User: The target is a DinB family protein from Bacillales, possibly a single domain of it. How does the starting minibinder sit against it?

Target sequence: MNLQKTYVEEFKREIAMTRDSLKRIPEDKLSWKPHEKSMSLGQLALHIALIPGQLTQLFSELEREVPNVPLHEARSIDQLLHALDENEEIARNHLMNWNAEELEADWSMVDGGQILLTEPRWVMIRSLMFNHLYHHRGQLTVYLRLLNISVPAIYGASADEFE

Starting design: SETLAERLERIANFFFGDPFLDEEELEDIASKLADAGMDPAAALSFFFKTSLAFIASGLGTGTETTREAFLRFLDAEIEEHKRRQ

A model of the two together, with the target as the first chain:
């Protein structure tokens, strides 16, 4: 089994799809919200862009305190794509360097010295990095449809694109 | 000296962005976790694991706000925890 290769290939494919989705965002809509209690489009988009690098960096040590994560809003599409490029490089470097033993090694999230959970690093990469990215990317699809913007063909044909 | 509610806030913001839950909601959650028999360490672990499960569920990406979907999911998980006591 080569879990490292599997994760690297998944990341390569999924970050390309994520980049395509983010490029659809109109700059004049970055402050738009579908509801007063929702993230703005710019907040959601920047959060998506930061997940890969921030979370793989978090997993690079054997345990980490829960970080403070302010929810900043992207001010431009250039800022957003630059953030994605930086986070892609960080994540790719970490994923490429974790061998089987490192992926199986226990990693812990802590808060004030209290262990909140301990899981193999590969479980955390799956649950917190990949699943987290997919969760918010799904939200982005809804935002794009509410703005009448064409939705990328992810995992099959969309209403706006021929398969 | 941090309160349970303040520690829950840090976890919620980590998963969903700051701010995700307001002070009143966090105090209510802290009270519900304590009433379910959890000490602070158990409450923090439960909340973190519940947030992970929510992320994996696909809930909160539809027409309902993520906040509303999360709060409903959390309430159901707390009630299930109490039932298994």
């Amino acid at each position: 089994m080569n879990l490292q290769k599997t994760y690297v290939e998944e990341f390569k494919r999924e970050i390309a799809m994520t980049r395509d989705s983010l490029k659809r965002i109109p700059e004049d809509k970055l402050s738009w919200k579908p509801h007063e209690k929702s993230m703005s489009l710019g907040q959601l988009a920047l959060h998506i862009a930061l997940i890969p690098g921030q979370l793989t960096q978090l997993f690079s040590e054997l345990e980490r305190e829960v970080p403070n994560v302010p929810l900043h809003e992207a001010r431009s599409i250039d800022q957003l794509l630059h953030a994605l490029d930086e986070n892609e490089e960080i994540a790719r470097n970490h994923l490429m360097n974790w061998n089987a033993e490192e992926l199986e090694a226990d990693w812990s999230m802590v808060d004030g010295g209290q262990i909140l959970l301990t899981e193999p690093r590969w479980v955390m990469i799956r649950s917190l990095m990949f699943n987290h990215l997919y969760h918010h990317r799904g939200q982005l699809t809804v935002y794009l449809r509410l703005l009448n913007i064409s939705v990328p063909a992810i995992y099959g044909a969309s209403a706006d694109e021929f398969e | 000296s941090e309160t349970l509610a303040e520690r829950l806030e840090r976890i919620a913001n980590f998963f969903f962005g700051d701010p995700f839950l307001d002070e009143e909601e966090l105090e209510d959650i802290a009270s519900k976790l304590a009433d379910a028999g959890m000490d602070p360490a158990a409450a923090l672990s439960f909340f973190f694991k519940t947030s992970l499960a929510f992320i994996a569920s696909g809930l909160g990406t539809g027409t309902e706000t993520t906040r509303e979907a999360f709060l409903r999911f959390l309430d159901a998980e707390i009630e299930e925890h109490k039932r298994r006591q």

Expert: All the structures and outcomes here are computed, and none has been tested by experiment. The binder's first helix brings Arg7 and Arg10 to the target's Asp111, while its Ile11, Phe14 and Phe15 meet a hydrophobic patch that includes the target's Val66, Met109 and Leu128. Its third helix runs from the target's Leu116 and Leu117 across to His132 and His135, and its fourth begins near the target's Gln139 and Lys37.

User: Taking each substitution in the binder in turn, is Phe15Pro beneficial, detrimental or neutral?

Expert: Strongly detrimental, by prediction. Phe15, in the first helix, rests on the target's Leu128 and hydrogen-bonds through its backbone to His132. With proline, no reliable binding arrangement emerges. Proline removes the aromatic ring and constrains the backbone, either of which could unsettle this spot.

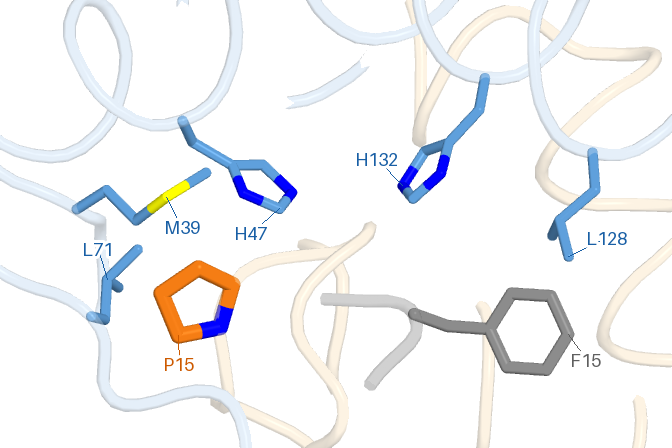
Phe15Pro laid onto the earlier design's pose near the target's Leu128 and His132, with the old side chain gray, the new one orange and target residues blue. In every panel, a dashed line is a polar contact in that particular model; some don't hold up in repeat predictions, and the text doesn't count them.

User: Would Phe15Tyr bind less well than the starting design?

Expert: Yes, it is predicted to bind less well. Tyrosine keeps the contacts with the target's Leu128 and His132 and adds a backbone hydrogen bond to His136, though the binder's Ser45 stops nestling against the target's Leu116. The extra hydroxyl may be awkward in hydrophobic surroundings.

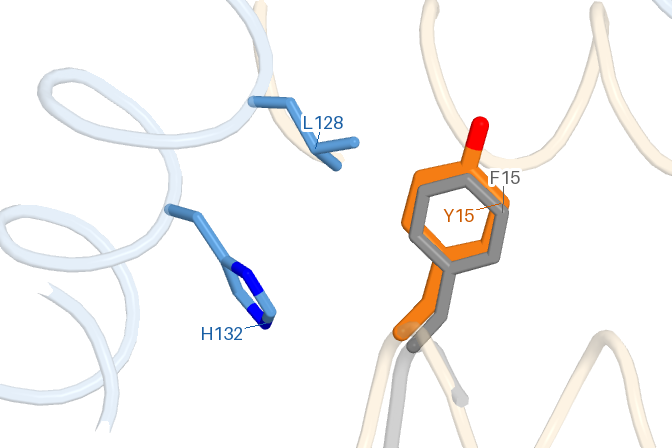
Phe15Tyr beside the target's Leu128 and His132.

User: Is Phe48Tyr likely to harm binding?

Expert: Yes, it is predicted to be harmful. Phe48, in the third helix, lies against the target's Met109, Leu116 and Leu117. Tyrosine loses Leu116, and the binder's Ser45 packs less against it too. This greasy strand surface probably offers a hydroxyl little in return for leaving water.

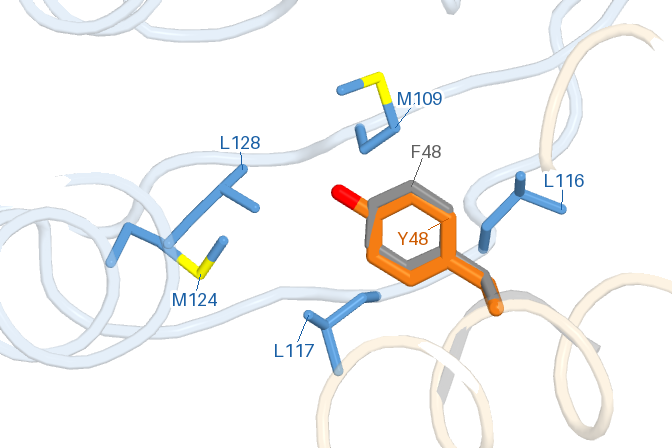
Phe48Tyr among the target's Met109, Leu116, Leu117, Met124 and Leu128.

User: How would you label Phe14Leu?

Expert: Beneficial in the prediction, making this candidate the best design so far. Phe14, in the first helix, touches the target's Leu55, Leu58, Val66, Pro67, Met109 and Leu128, whereas leucine keeps only Pro67. The binder's Arg10 gains contact with the target's Asn68, and its Arg7 loses a hydrogen bond to the backbone of Asp111. The contacts do not explain the gain, though a smaller hydrophobic side chain may let the helix settle more comfortably.

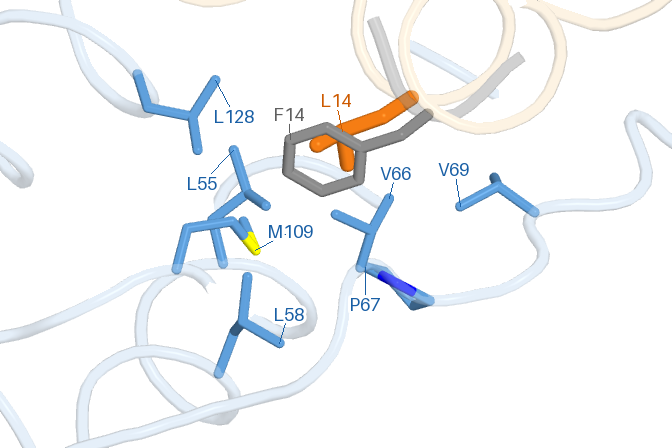
Phe14Leu with the target's Leu55, Leu58, Val66, Pro67, Val69, Met109 and Leu128.

User: With Leu14 carried forward, would Phe15Tyr bind less well than the best design so far?

Expert: Yes, much less well, as modelled. Both rings touch the target's Leu128, with the same backbone hydrogen bonds to His132 and His136. The losses lie elsewhere: the binder's Arg10 leaves the target's Pro67 and Asn68, and its Phe54 leaves His135. Making room for the hydroxyl may shift the whole binder.

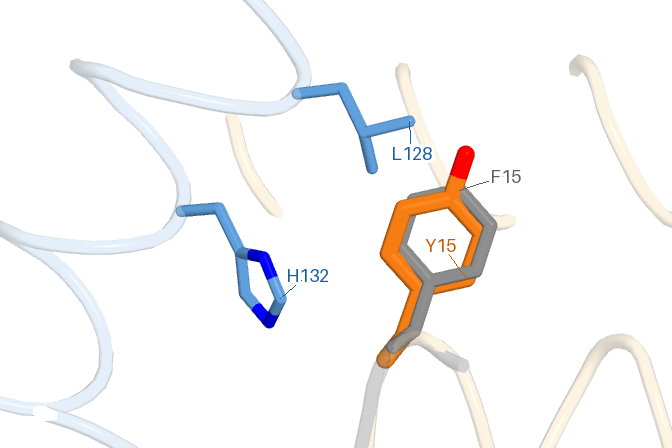
Phe15Tyr in the Leu14 design, by the target's Leu128 and His132.

User: Is Arg10Lys likely to be harmful?

Expert: No, it is expected to be neutral, so arginine stays. Arg10, in the first helix, lies along the target's Val66, Pro67 and Asn68 and forms a salt bridge with Asp111. Lysine keeps the salt bridge and Asn68, suggesting that the rest of that loop contact is dispensable.

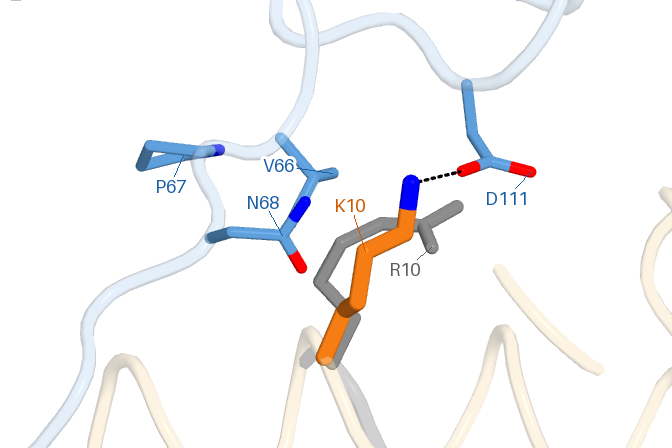
Arg10Lys near the target's Val66, Pro67, Asn68 and Asp111.

User: And is Arg10Leu beneficial, detrimental or neutral?

Expert: Predicted neutral, and not carried forward. Leucine touches the target's Val66 and Asn68 but gives up Pro67 and the salt bridge with Asp111. The binder's Glu2 also no longer sits near the like-charged Asp111, which might offset the loss. Position 10 apparently does not need a positive charge.

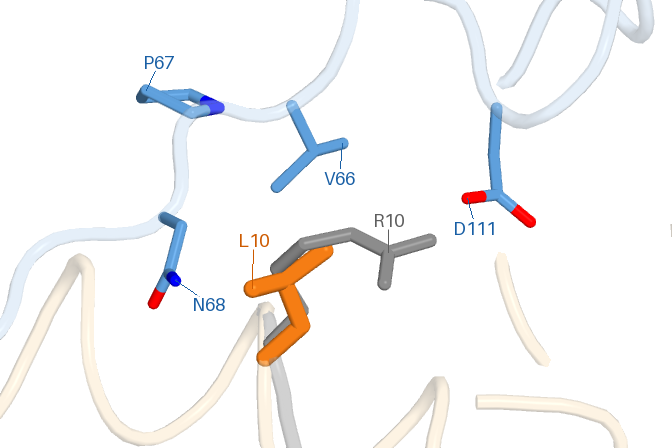
Arg10Leu near the target's Val66, Pro67, Asn68 and Asp111.

User: Would Ile55Ser bind less well?

Expert: Yes, the predicted binding is far weaker. The binder's Ile55, in the third helix, presses against the target's His132 and His135, while serine only grazes them and Asn131. Elsewhere, the binder's Arg10 trades packing on the target's Val66 for a hydrogen bond to its backbone, and Phe48 replaces Leu44 against the target's Leu116. Histidine rings offer broad surfaces for packing, and serine is probably too small and polar to cover them.

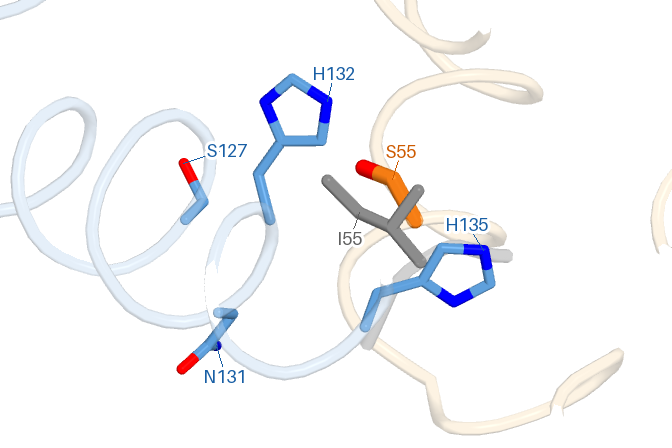
Ile55Ser facing the target's Ser127, Asn131, His132 and His135.

User: Is Leu52Tyr likely to hurt?

Expert: Yes, it is predicted to be very harmful. Leu52, in the third helix, sits against the target's Ser127 and Leu128, and tyrosine keeps only Ser127. The binder's Arg10 also loses the target's Pro67 and Asn68, and its Ser45 loses packing on Leu116. The ring seems too bulky for a spot where two helices meet closely.

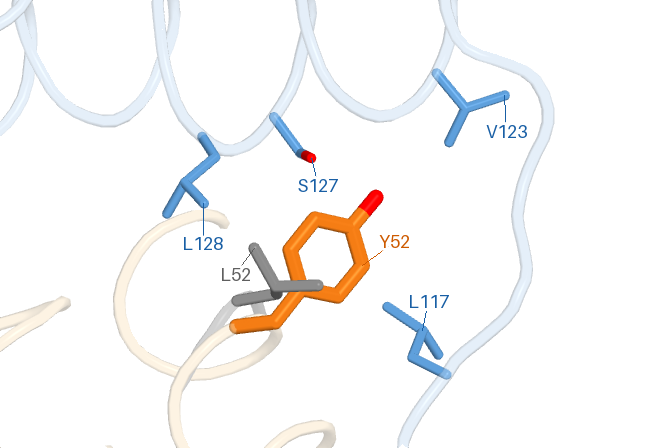
Leu52Tyr near the target's Leu117, Val123, Ser127 and Leu128.

User: Which label fits Thr66Glu?

Expert: Beneficial, according to the prediction, so Phe14Leu/Thr66Glu becomes the best design so far. The binder's Thr66, at the start of the fourth helix, hydrogen-bonds to the target's Gln139. Glutamate keeps that bond, and also lies against the target's His135 and hydrogen-bonds to it. Its longer reach and its carboxylate, a good hydrogen-bond acceptor, plausibly let it engage both polar side chains.

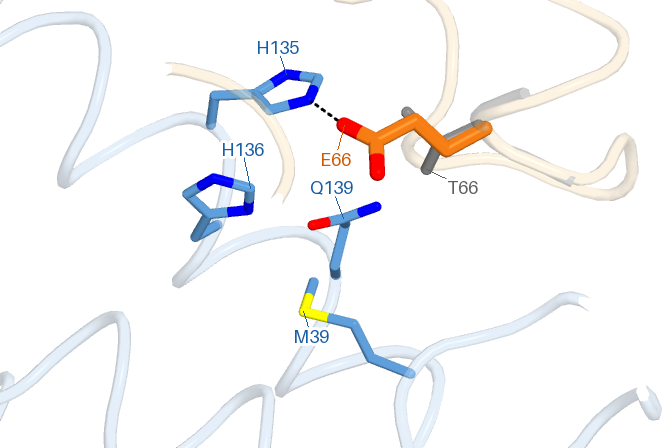
Thr66Glu with the target's Met39, His135, His136 and Gln139.

User: With Glu66 in place too, would Phe15Tyr bind less well?

Expert: Yes, far less well in the prediction. Tyrosine matches phenylalanine's contacts with the target's Leu128, His132 and His136, so these do not account for the drop. Its poor showing in every background tried suggests that the hydroxyl itself is unwelcome.

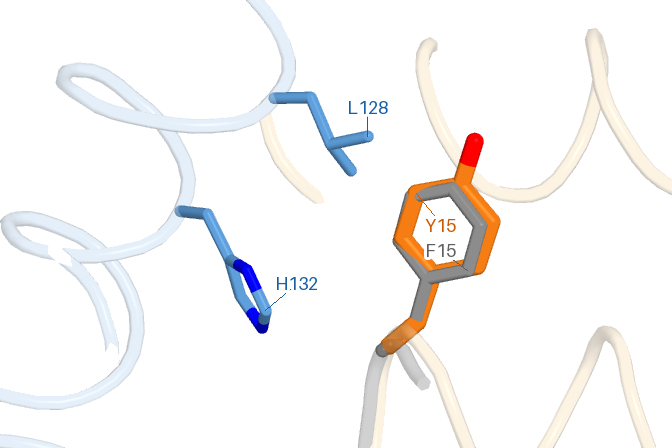
Phe15Tyr in the Leu14 and Glu66 design, by the target's Leu128 and His132.

User: Is Ile55Leu likely to be harmful?

Expert: No, it is computed to be neutral, and isoleucine stays. Either side chain covers the target's Asn131, His132 and His135. Taken with the serine result, this suggests that hydrophobic bulk matters here more than the exact branching.

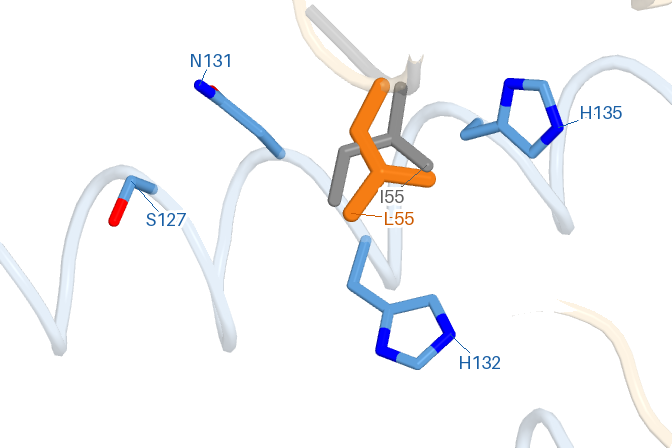
Ile55Leu facing the target's Ser127, Asn131, His132 and His135.

User: Is Phe54Ile beneficial, detrimental or neutral?

Expert: Strongly detrimental, as modelled. Phe54, in the third helix, leans on the target's His135, while isoleucine makes no lasting contact with the target. The binder's Thr61, in the following loop, also loses the target's His135 and Gly138. The ring may both reach the histidine and hold that loop in place, which a shorter hydrophobic side chain seems unable to do.

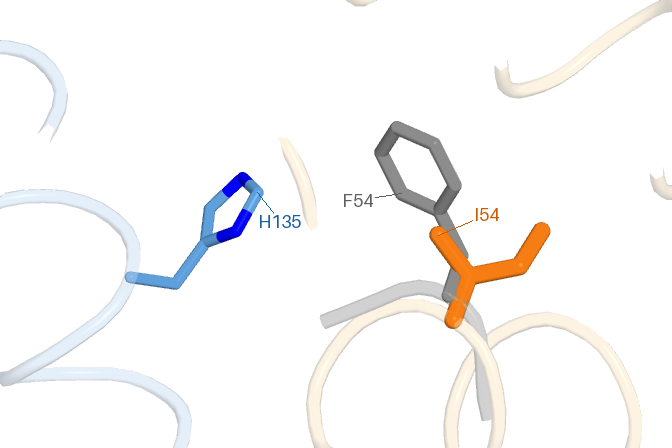
Phe54Ile near the target's His135.

User: Would Arg67Glu bind less well than the best design so far?

Expert: No, it is predicted to bind about as well, so arginine stays. The binder's Arg67, in the fourth helix, lies against the target's Lys37, putting positive charges close together. Glutamate makes a salt bridge there instead. That looks like better chemistry, but water may screen the charges at this flexible loop enough to make the pairing unimportant.

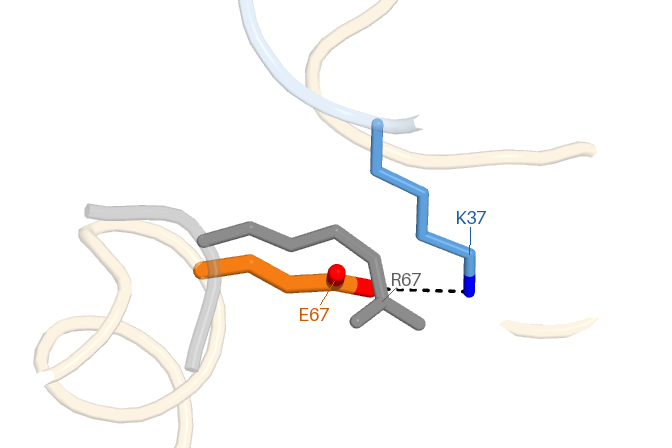
Arg67Glu beside the target's Lys37.

User: Is Leu59Glu likely to harm binding?

Expert: No, it is expected to be neutral and is not kept. Position 59, in the loop after the binder's third helix, only brushes the target's His135 with either side chain. It is probably too peripheral for the change in charge to matter.

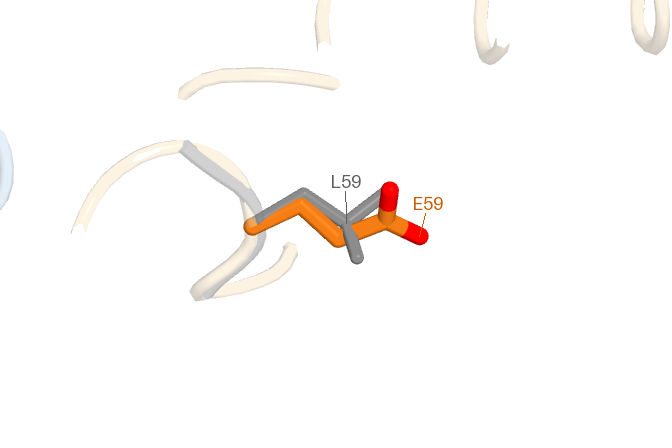
Leu59Glu, with no target residue close enough to be drawn.

User: What label goes with Phe54Asn?

Expert: Strongly detrimental in the prediction. Asparagine scarcely reaches the target's His135, on which phenylalanine rests. The binder's Thr61 again comes away from the target's His135 and Gly138, and its Arg10 loses Val66. Since a hydrophobic and a polar replacement both fare badly, the ring's size and flat shape probably matter.

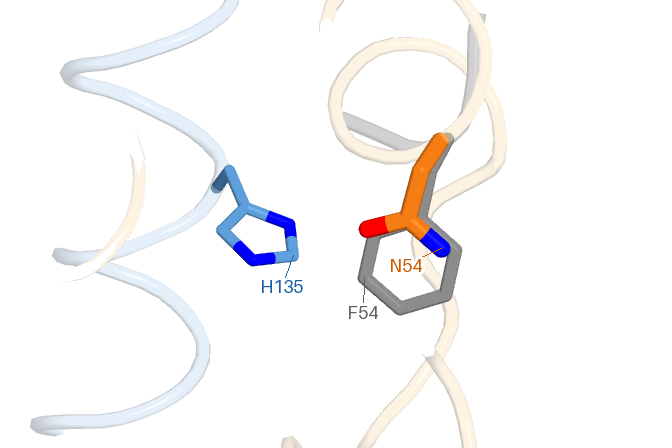
Phe54Asn near the target's His135.

User: Would Phe15Asn bind less well?

Expert: Yes, its modelled binding is much weaker. Asparagine keeps the backbone hydrogen bond to the target's His132 but loses the one to His136, along with the contact with Leu128. The binder's Phe54 and Thr61 also leave the target's His135, and Thr61 leaves Gly138. Alongside proline and tyrosine, this points to a need for a large, wholly nonpolar side chain that leaves the backbone free to meet the histidines.

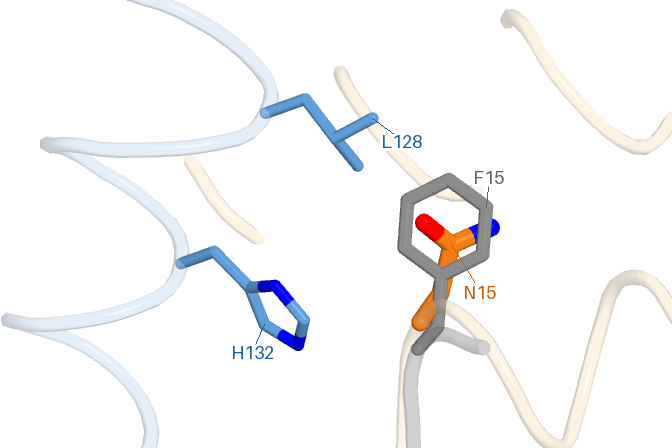
Phe15Asn beside the target's Leu128 and His132.

User: Is Ile11Phe likely to be harmful?

Expert: Yes, it is predicted to be very harmful. Ile11, in the first helix, touches the target's Val66. Phenylalanine adds Asp111 and Leu116, and the binder's Phe48 gains the target's Met124, but its Arg10 loses Val66 and Pro67. The ring may wedge the helix out of position, so added contacts need not mean a better fit.

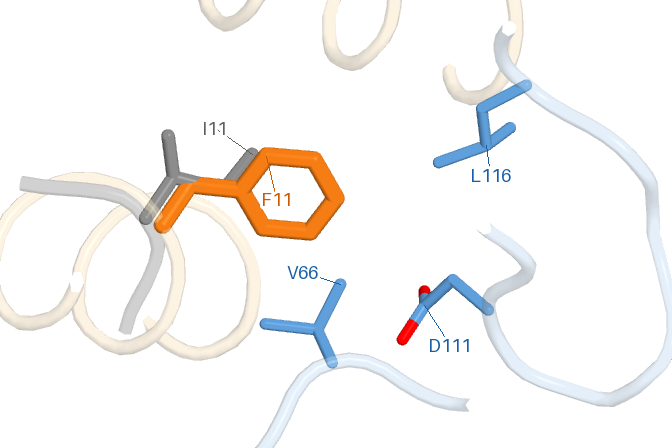
Ile11Phe among the target's Val66, Asp111 and Leu116.

User: Which design comes out best overall?

Expert: Phe14Leu/Thr66Glu, which is predicted to bind far better than the starting design, with a confidently modelled interface. In it, Leu14 touches the target's Pro67 and Val69, and Glu66 links the target's His135 and Gln139.

Final design: SETLAERLERIANLFFGDPFLDEEELEDIASKLADAGMDPAAALSFFFKTSLAFIASGLGTGTETEREAFLRFLDAEIEEHKRRQ

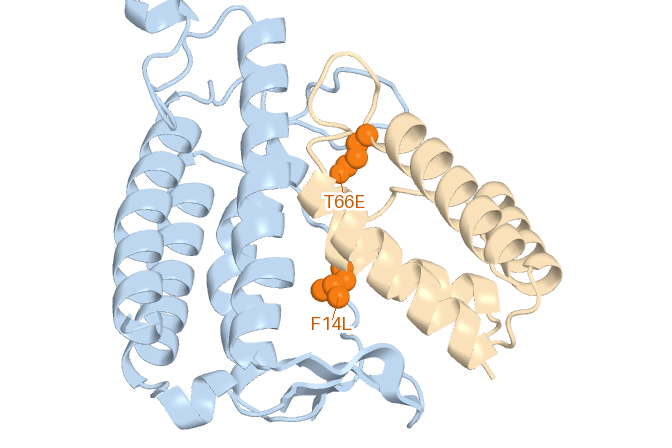
The whole final complex, with the target pale blue, the binder pale orange and the side chains that differ from the start as orange spheres.

User: So what does this target want from a binder?

Expert: The predictions favor closely fitted hydrophobic side chains at the centre of the interface. On the binder, that means Phe15 and Leu52 against the target's Leu128, Phe48 against Met109 and Leu117, and Phe54 with isoleucine or leucine at 55 against the histidine patch around His135. Beside the target's Val66 and Pro67 loop, they favor moderate size, with binder Ile11 and Leu14 ahead of phenylalanine. The polar feature they reward is binder Glu66, reaching the target's His135 and Gln139.

They disfavor a hydroxyl on the rings at binder positions 15 and 48, proline at 15, bulky aromatics at 11 and 52, small polar residues at 15, 54 and 55, and giving up the ring at 54. Binder positions 10, 59 and 67 tolerate the changes tried, so predicted binding depends much more on the central fit than on the charges there.